Q: The target is the DNA binding domain-containing protein of the methylated-DNA-[protein]-cysteine S-methyltransferase type from Hyphomicrobiales, possibly just one domain: MKSWNDRLSTPGINGVRPTPRTMADVVEGQPMLVPTARQVDDFIRSIPEGVEMDMRALRTALAIEHGAEVTCPVTIGYHLRTVAEAANEDLQRGMTLSGVAPFWRVLDAKTPTTKKLSFGAEFVAAQRKREGLKP

The starting design is a 63-residue minibinder: SQRTLARQEFITAVANAEALKNGRLPRGFLAELKVAMKEYRRTGDARAMRKPLHDILRRLAAL

Predicted structure:
Amino acid sequence: MKSWNDRLSTPGINGVRPTPRTMADVVEGQPMLVPTARQVDDFIRSIPEGVEMDMRALRTALAIEHGAEVTCPVTIGYHLRTVAEAANEDLQRGMTLSGVAPFWRVLDAKTPTTKKLSFGAEFVAAQRKREGLKP
Amino acid sequence: SQRTLARQEFITAVANAEALKNGRLPRGFLAELKVAMKEYRRTGDARAMRKPLHDILRRLAAL
Repeated sequence: MKSWNDRLSTPGINGVRPTPRTMADVVEGQPMLVPTARQVDDFIRSIPEGVEMDMRALRTALAIEHGAEVTCPVTIGYHLRTVAEAANEDLQRGMTLSGVAPFWRVLDAKTPTTKKLSFGAEFVAAQRKREGLKP
Repeated sequence: SQRTLARQEFITAVANAEALKNGRLPRGFLAELKVAMKEYRRTGDARAMRKPLHDILRRLAAL
């Protein structure tokens, strides 16, 4: 069984490519970023304390950083879970809060990914409260 | 480092812009952000990016 940190390091299909068909909030032909989990983790580690970014803000910033117009709405959700679960593994191994990816600056009570976390949504709410972010 | 600070300023600017527009950026705003990011990548100078981002945010707040 692969750890979440192993999944975080696993390469996959990535890069900027034309959106293959119109769906959700993306339009066919738009340059679309398909990020790696590592790219998402690295970006989240750069979000300052007391700043929050919802899913849309995160996707916008990632797209701009990589020269795309949009970020794939499907893969971003999978990677957010991978980052959050890997950070939880790091905490269980004794790392401090300042040493892990601060996924609670993206995830909140309404984010679908938060409901899937193995360690529960209450941890997310607690960290957001500690930083003065909206629950 | 200046690169770390510039990235954090970029992140903060996007977060503020999305909050002002209820999570949706106008298309012209994305184009302007791309220009600012490209210039920062070319020069490495955080000051070159900071002013355009503040100007963009000011215009968004006025809408």

How does it sit?

A: The structures, and every verdict on binding, are computed rather than measured. On binder helix 1, Arg7 forms salt bridges with target Asp42 and Glu65, while Phe10, Ile11 and Val14 cover a largely nonpolar target patch including Phe43, Ile47, Met53, Ala61 and Ile64. Binder helix 2 lies against target Ile64 and Glu65.

Q: What does the binder mutation Glu18Val do?

A: Glu18 touches target Ala57 and hydrogen-bonds to target Thr60. The modelled interface improves, making this variant the running best. Valine rests against target Arg56 and Ala57, and binder Arg27 gains a salt bridge to target Glu69, so the benefit may come from a small resettling.

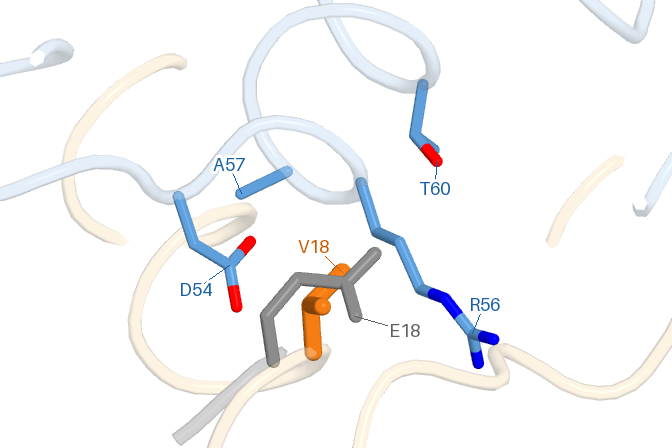
Glu18Val, old side chain gray and new orange, with target Arg56, Ala57 and Thr60 in blue. In every panel, a dashed line is a polar contact in that particular model; the description keeps to bonds found in a majority of the models.

Q: And Arg41Asn?

A: Arg41 hydrogen-bonds to the backbone of target Glu65. With asparagine the modelled interface deteriorates. It only grazes that residue, probably being too short to bond.

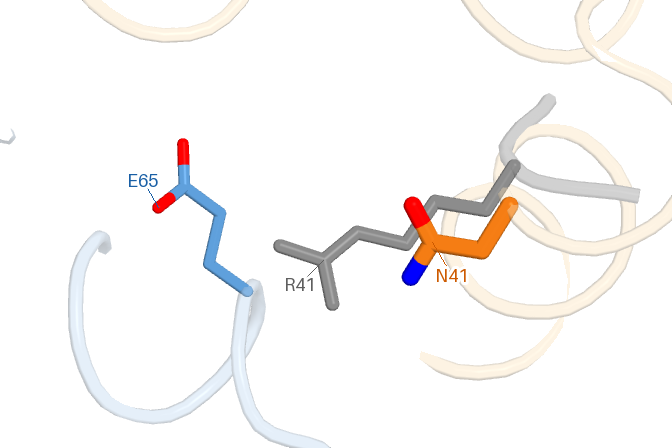
Arg41Asn beside target Glu65.

Q: What about Gln8Leu?

A: Gln8 lies against target Pro48. The modelled interface deteriorates sharply. No reliable pose emerges; perhaps this edge position prefers a polar side chain.

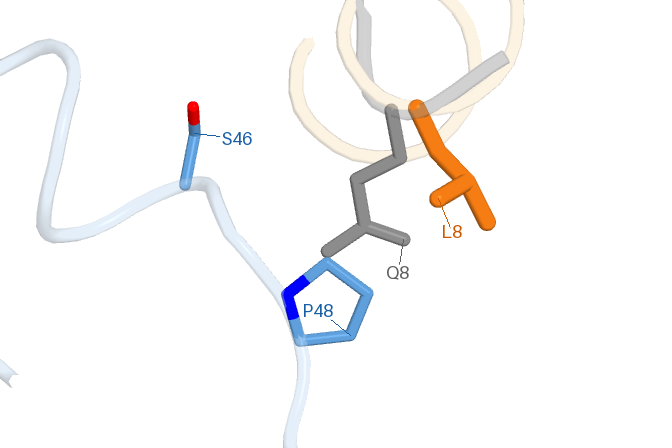
Gln8Leu near target Ser46 and Pro48.

Q: Gly23Trp+Arg27Tyr+Lys34Phe?

A: Gly23 brushes target Arg56, Arg27 pairs with target Glu69, and Lys34 meets target Ile64, Gly67 and Ala68. The modelled interface deteriorates greatly, leaving no dependable pose. Added bulk or lost positive charge could be responsible.

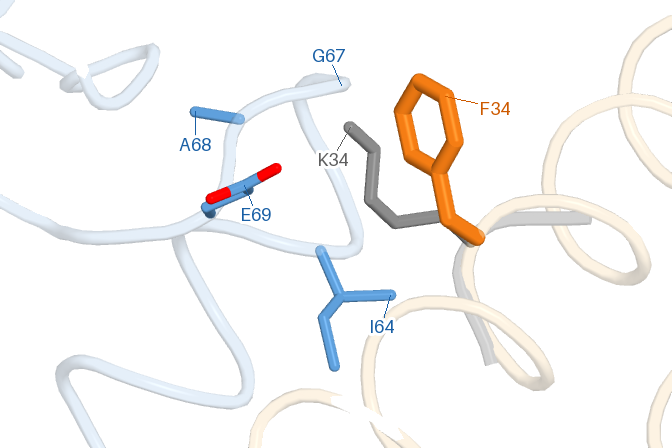
Lys34Phe with target Ile64, Gly67, Ala68 and Glu69.

Q: How does Val18Ala+Lys34Met+Arg41His fare?

A: Val18 touches target Arg56 and Ala57, Lys34 the region around target Ile64, and Arg41 target Glu65. The modelled interface deteriorates badly. Placement is uncertain, though losing Arg41 plausibly contributes.

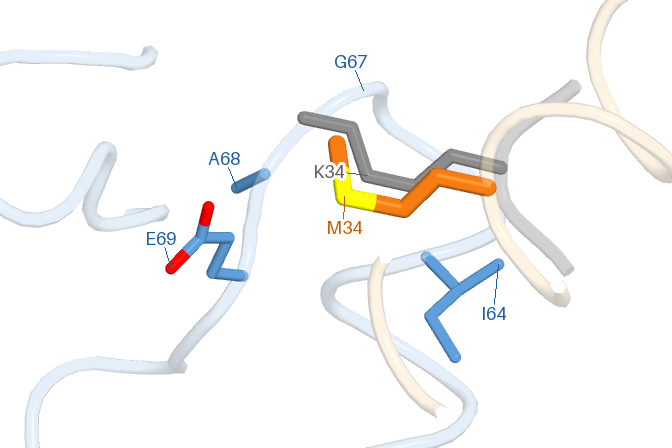
Lys34Met with target Ile64, Gly67, Ala68 and Glu69.

Q: And Thr4Ile+Pro52Val+Asp55Pro?

A: None of these positions steadily touches the target. The modelled interface improves greatly, and all three mutations join the running best. The new residues make no steady contact either, but binder Arg41 adds a backbone bond to target Ile64, and binder Val14 and Leu30 reach target Met53 and Thr60, respectively. Some contacts go, including binder Arg27's salt bridge. Moving a proline within helix 3 may adjust the fold, but no mutation can be credited alone.

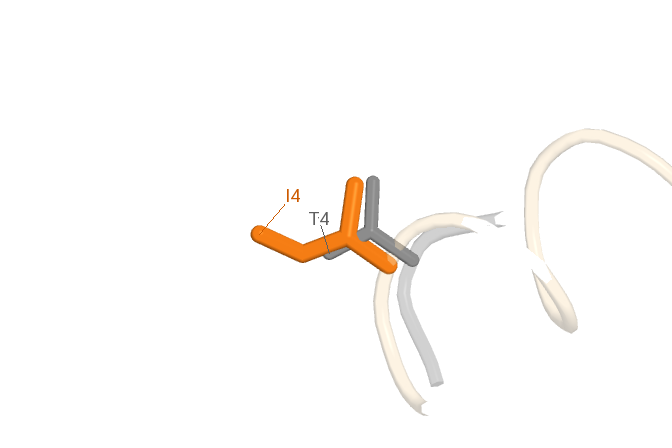
Thr4Ile, with no target residue close enough to draw.

Q: What happens with Arg7Ser?

A: Arg7 touches target Phe43, hydrogen-bonds to target Ser46 and pairs with target Glu65. The modelled interface deteriorates severely, with no credible pose. Serine presumably lacks the reach and charge to link those residues.

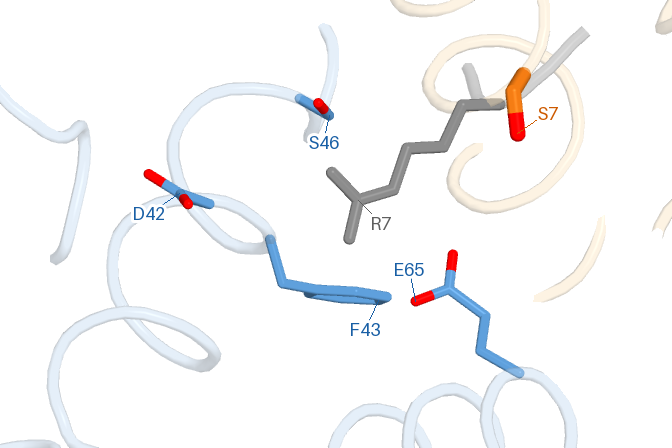
Arg7Ser laid onto the earlier pose, with target Asp42, Phe43, Ser46 and Glu65.

Q: And the reversal, Val18Glu?

A: Val18 now touches target Ala57 and Thr60. The modelled interface is about unchanged, so valine stays. Glutamate regains the hydrogen bond to target Thr60; valine's earlier advantage apparently depends on the surrounding design.

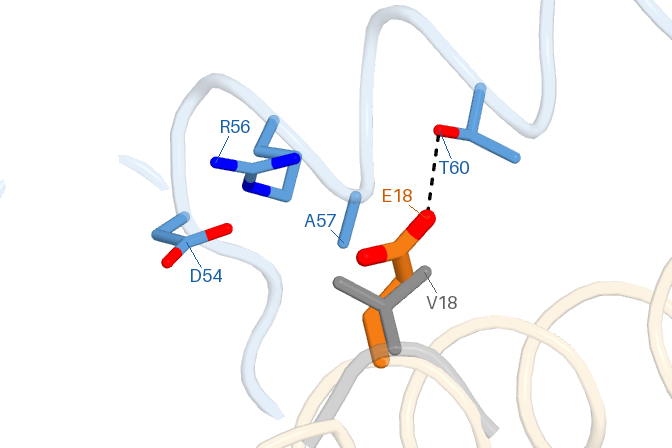
Val18Glu near target Arg56, Ala57 and Thr60.

Q: Ile11Gln+Ala15Tyr+Lys34Tyr?

A: Ile11 nestles among target Phe43, Ser46, Ile47 and Met53; Ala15 meets target Met53, and Lys34 target Ile64. The modelled interface deteriorates steeply, and no pose is trustworthy. A polar group in the nonpolar patch is one suspect, crowding by tyrosine another.

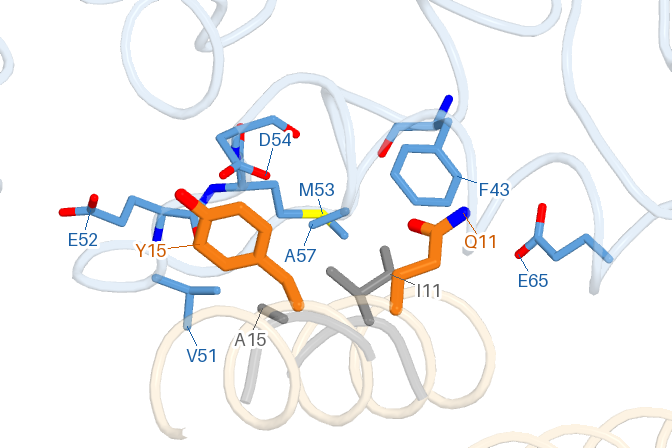
Ile11Gln+Ala15Tyr laid onto the earlier pose, with target Phe43, Val51 and Met53.

Q: What does Arg41Val do?

A: Arg41 bonds to the backbone of target Ile64 and Glu65. Here the modelled interface deteriorates sharply. Valine makes no steady contact, suggesting that this position needs a long hydrogen-bond donor.

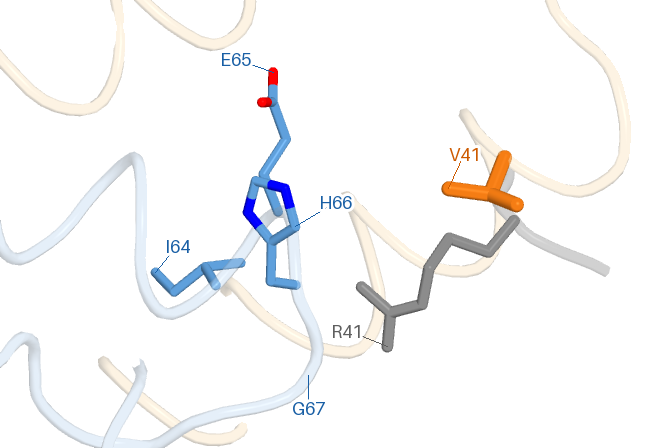
Arg41Val with target Ile64, Glu65, His66 and Gly67.

Q: Gln8Arg+Phe10Tyr+Ile11Trp?

A: Gln8 touches target Pro48, Phe10 covers target Ala61, Ile64 and Glu65, and Ile11 sits by target Phe43. The modelled interface deteriorates heavily, without a reliable pose. The larger side chains may overfill a close fit.

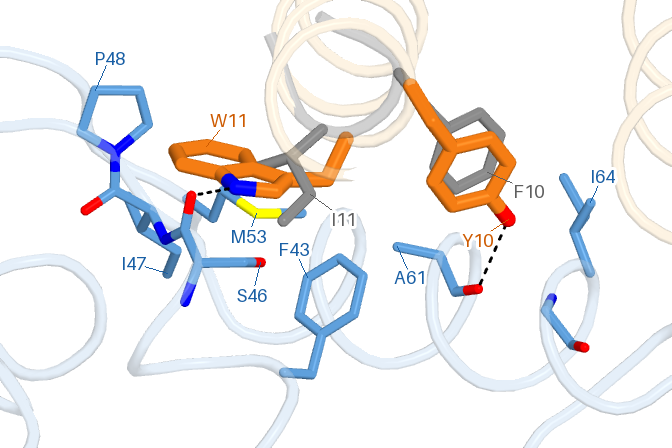
Phe10Tyr+Ile11Trp among target Phe43, Ile47, Met53, Ala61 and Ile64.

Q: How about Arg7His+Ala15Met+Arg41Ser?

A: Both arginines engage target Glu65, and Ala15 touches target Met53. The modelled interface deteriorates greatly. The binder has no clear placement, consistent with the cost of replacing either arginine alone.

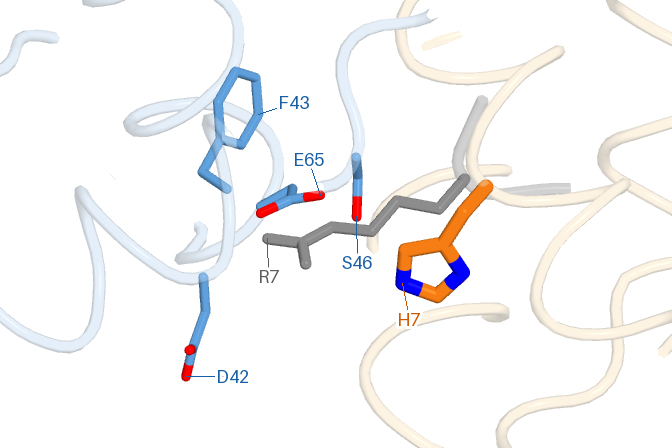
Arg7His laid onto the earlier pose, with target Asp42, Phe43, Ser46 and Glu65.

Q: And Arg7Lys+Gln8Arg+Arg41Met?

A: The original arginines hold target Glu65, while Gln8 meets target Pro48. The modelled interface deteriorates severely. Binder Lys7 only skims target Glu65, and binder Met41 has no steady contact. The new Arg8 takes over the salt bridge, but binder Val14 leaves target Met53 and Thr60, suggesting a shifted, poorer fit.

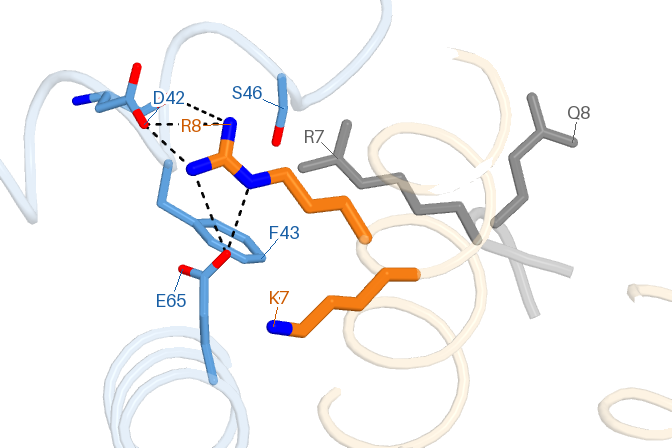
Arg7Lys+Gln8Arg, the old binder laid onto the new pose, with target Asp42, Phe43 and Glu65.

Q: Phe10Pro?

A: Phe10 covers target Ala61, Ile64 and Glu65. With proline the modelled interface deteriorates drastically, and the pose is uncertain. Proline removes the aromatic ring and probably disturbs helix 1.

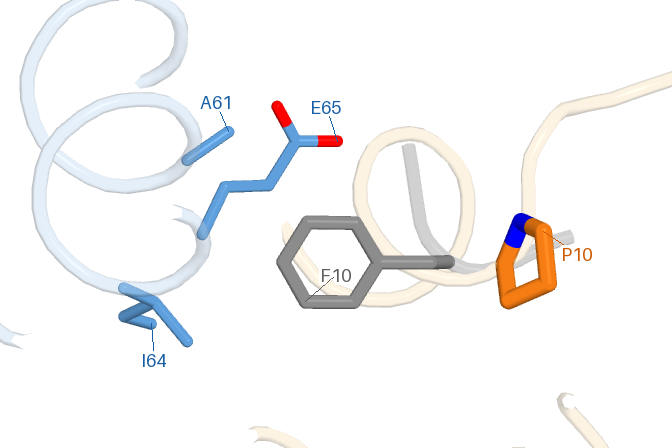
Phe10Pro laid onto the earlier pose, with target Ala61, Ile64 and Glu65.

Q: What about Ile4Thr+Val18Glu+Met49Phe?

A: Only Val18 steadily touches the target, at Ala57 and Thr60. The modelled interface holds roughly level, so the running best stands. Glutamate again bonds to target Thr60, and binder Ile4 appears dispensable.

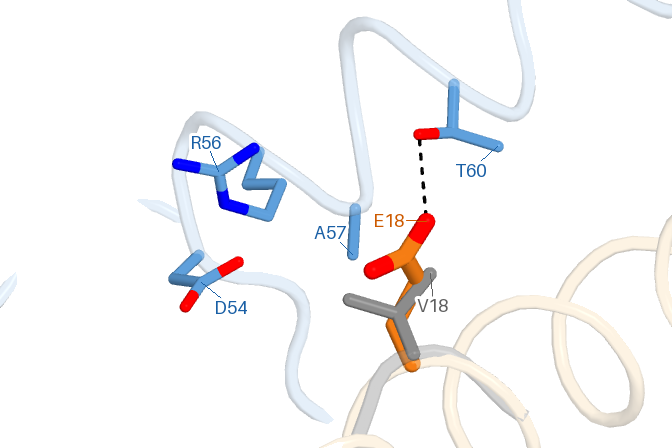
Val18Glu beside target Arg56, Ala57 and Thr60.

Q: And Val18Glu+Pro26Lys+Leu30Val?

A: Val18 touches target Ala57 and Thr60, Leu30 also meets that threonine, and Pro26 has no steady contact. The modelled interface improves, giving a new running best. Binder Glu18 bonds to target Thr60, binder Val30 keeps leucine's contact, and binder Lys26 stays clear. Since Val18Glu alone is neutral, the helix 2 mutations probably contribute, though the contacts don't show how.

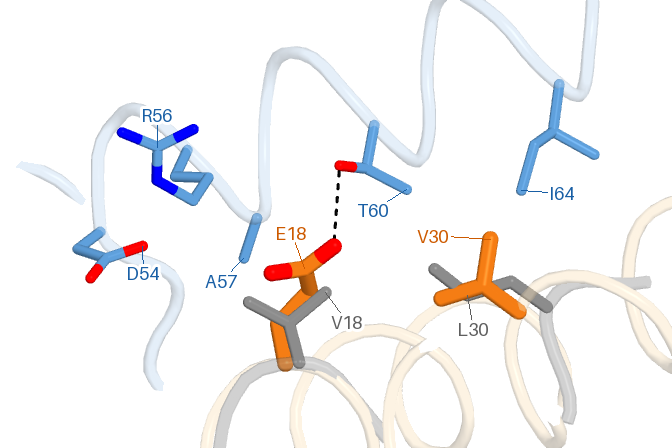
Val18Glu+Leu30Val with target Arg56, Ala57, Thr60 and Ile64.

Q: Phe10Arg+Met37Val+Arg41Lys?

A: All three original residues contact target Ile64 and Glu65. The modelled interface deteriorates badly, with no dependable pose. Burying a charge at position 10 and shortening the other two side chains could each hurt.

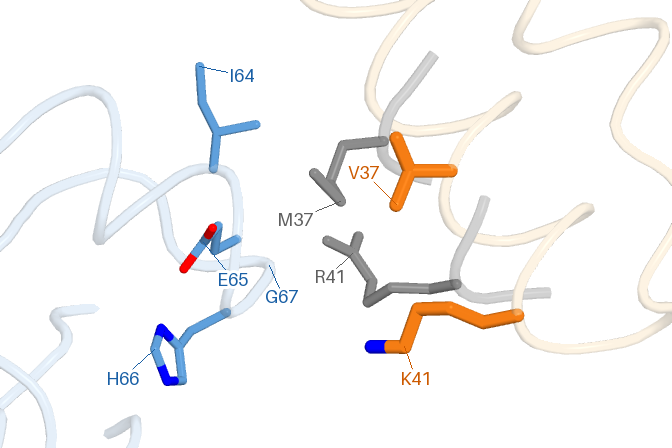
Met37Val+Arg41Lys laid onto the earlier pose, with target Ile64, Glu65, His66 and Gly67.

Q: What does Met49Phe do alone?

A: Met49, on helix 3, has no steady target contact. The modelled interface stays much the same, and methionine is kept. Phenylalanine makes no steady contact either, which likely explains it.

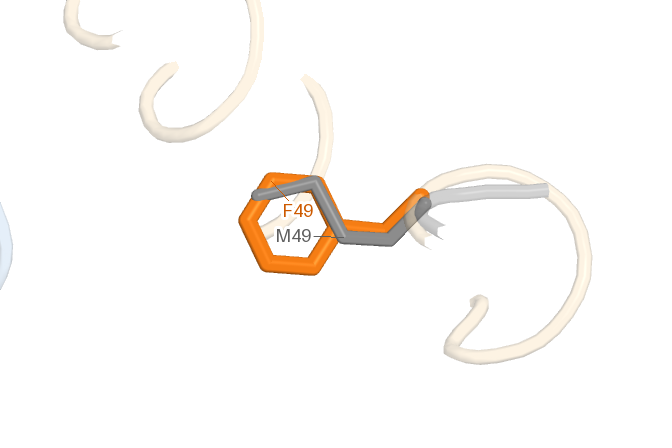
Met49Phe, with no target residue near enough to draw.

Q: And Ile4Thr+Leu25Lys+Val30Leu?

A: Only Val30 has a steady contact, with target Thr60. The modelled interface is essentially unchanged, so the running best stays. Leucine keeps that contact. Binder Arg7 gains a backbone bond to target Asp42 while binder Lys34 loses a salt bridge to target Glu69, perhaps an even trade.

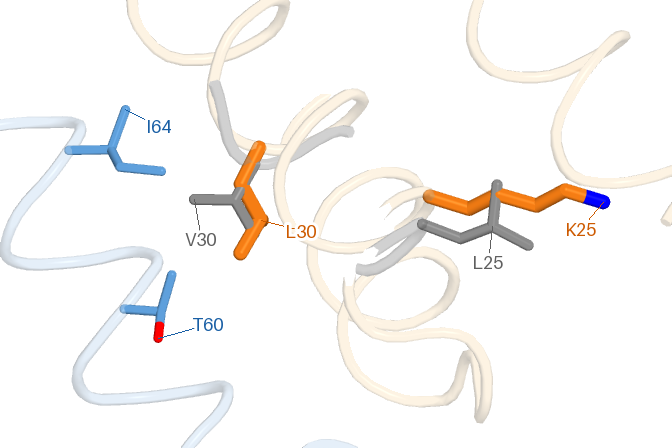
Leu25Lys+Val30Leu near target Thr60 and Ile64.

Q: Which design is best overall?

A: The one carrying Thr4Ile+Pro26Lys+Leu30Val+Pro52Val+Asp55Pro, with position 18 back at glutamate. Its interface is confidently predicted and greatly improved over the start.

Its sequence is: SQRILARQEFITAVANAEALKNGRLKRGFVAELKVAMKEYRRTGDARAMRKVLHPILRRLAAL

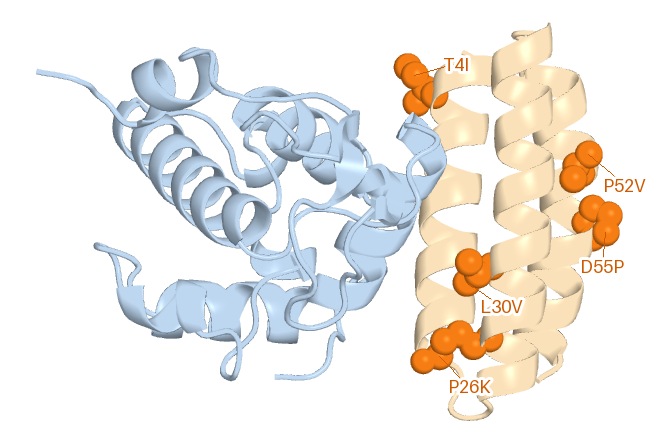
The final complex, target pale blue and binder pale orange, with side chains that differ from the start as orange spheres.

Q: What does this target want from a binder?

A: The predictions favor a nonpolar center flanked by arginines. Binder Phe10, Ile11 and Val14 cover the target patch of Phe43, Ile47, Met53, Ala61 and Ile64, with binder Met37 alongside. Binder Arg7 supplies reach and charge for target Ser46 and Glu65, and binder Arg41 donates hydrogen bonds to the target backbone at Ile64 and Glu65. At the binder's edges, glutamine suits position 8 better than leucine, position 18 accepts glutamate or valine, and position 30 valine or leucine.

They disfavor replacing either arginine or putting proline at position 10. Bulkier or more polar residues in the center also look costly, though that evidence comes from combined mutations. The largest gain comes from positions off the interface, so the predictions favor preserving the central contacts while varying the scaffold behind them.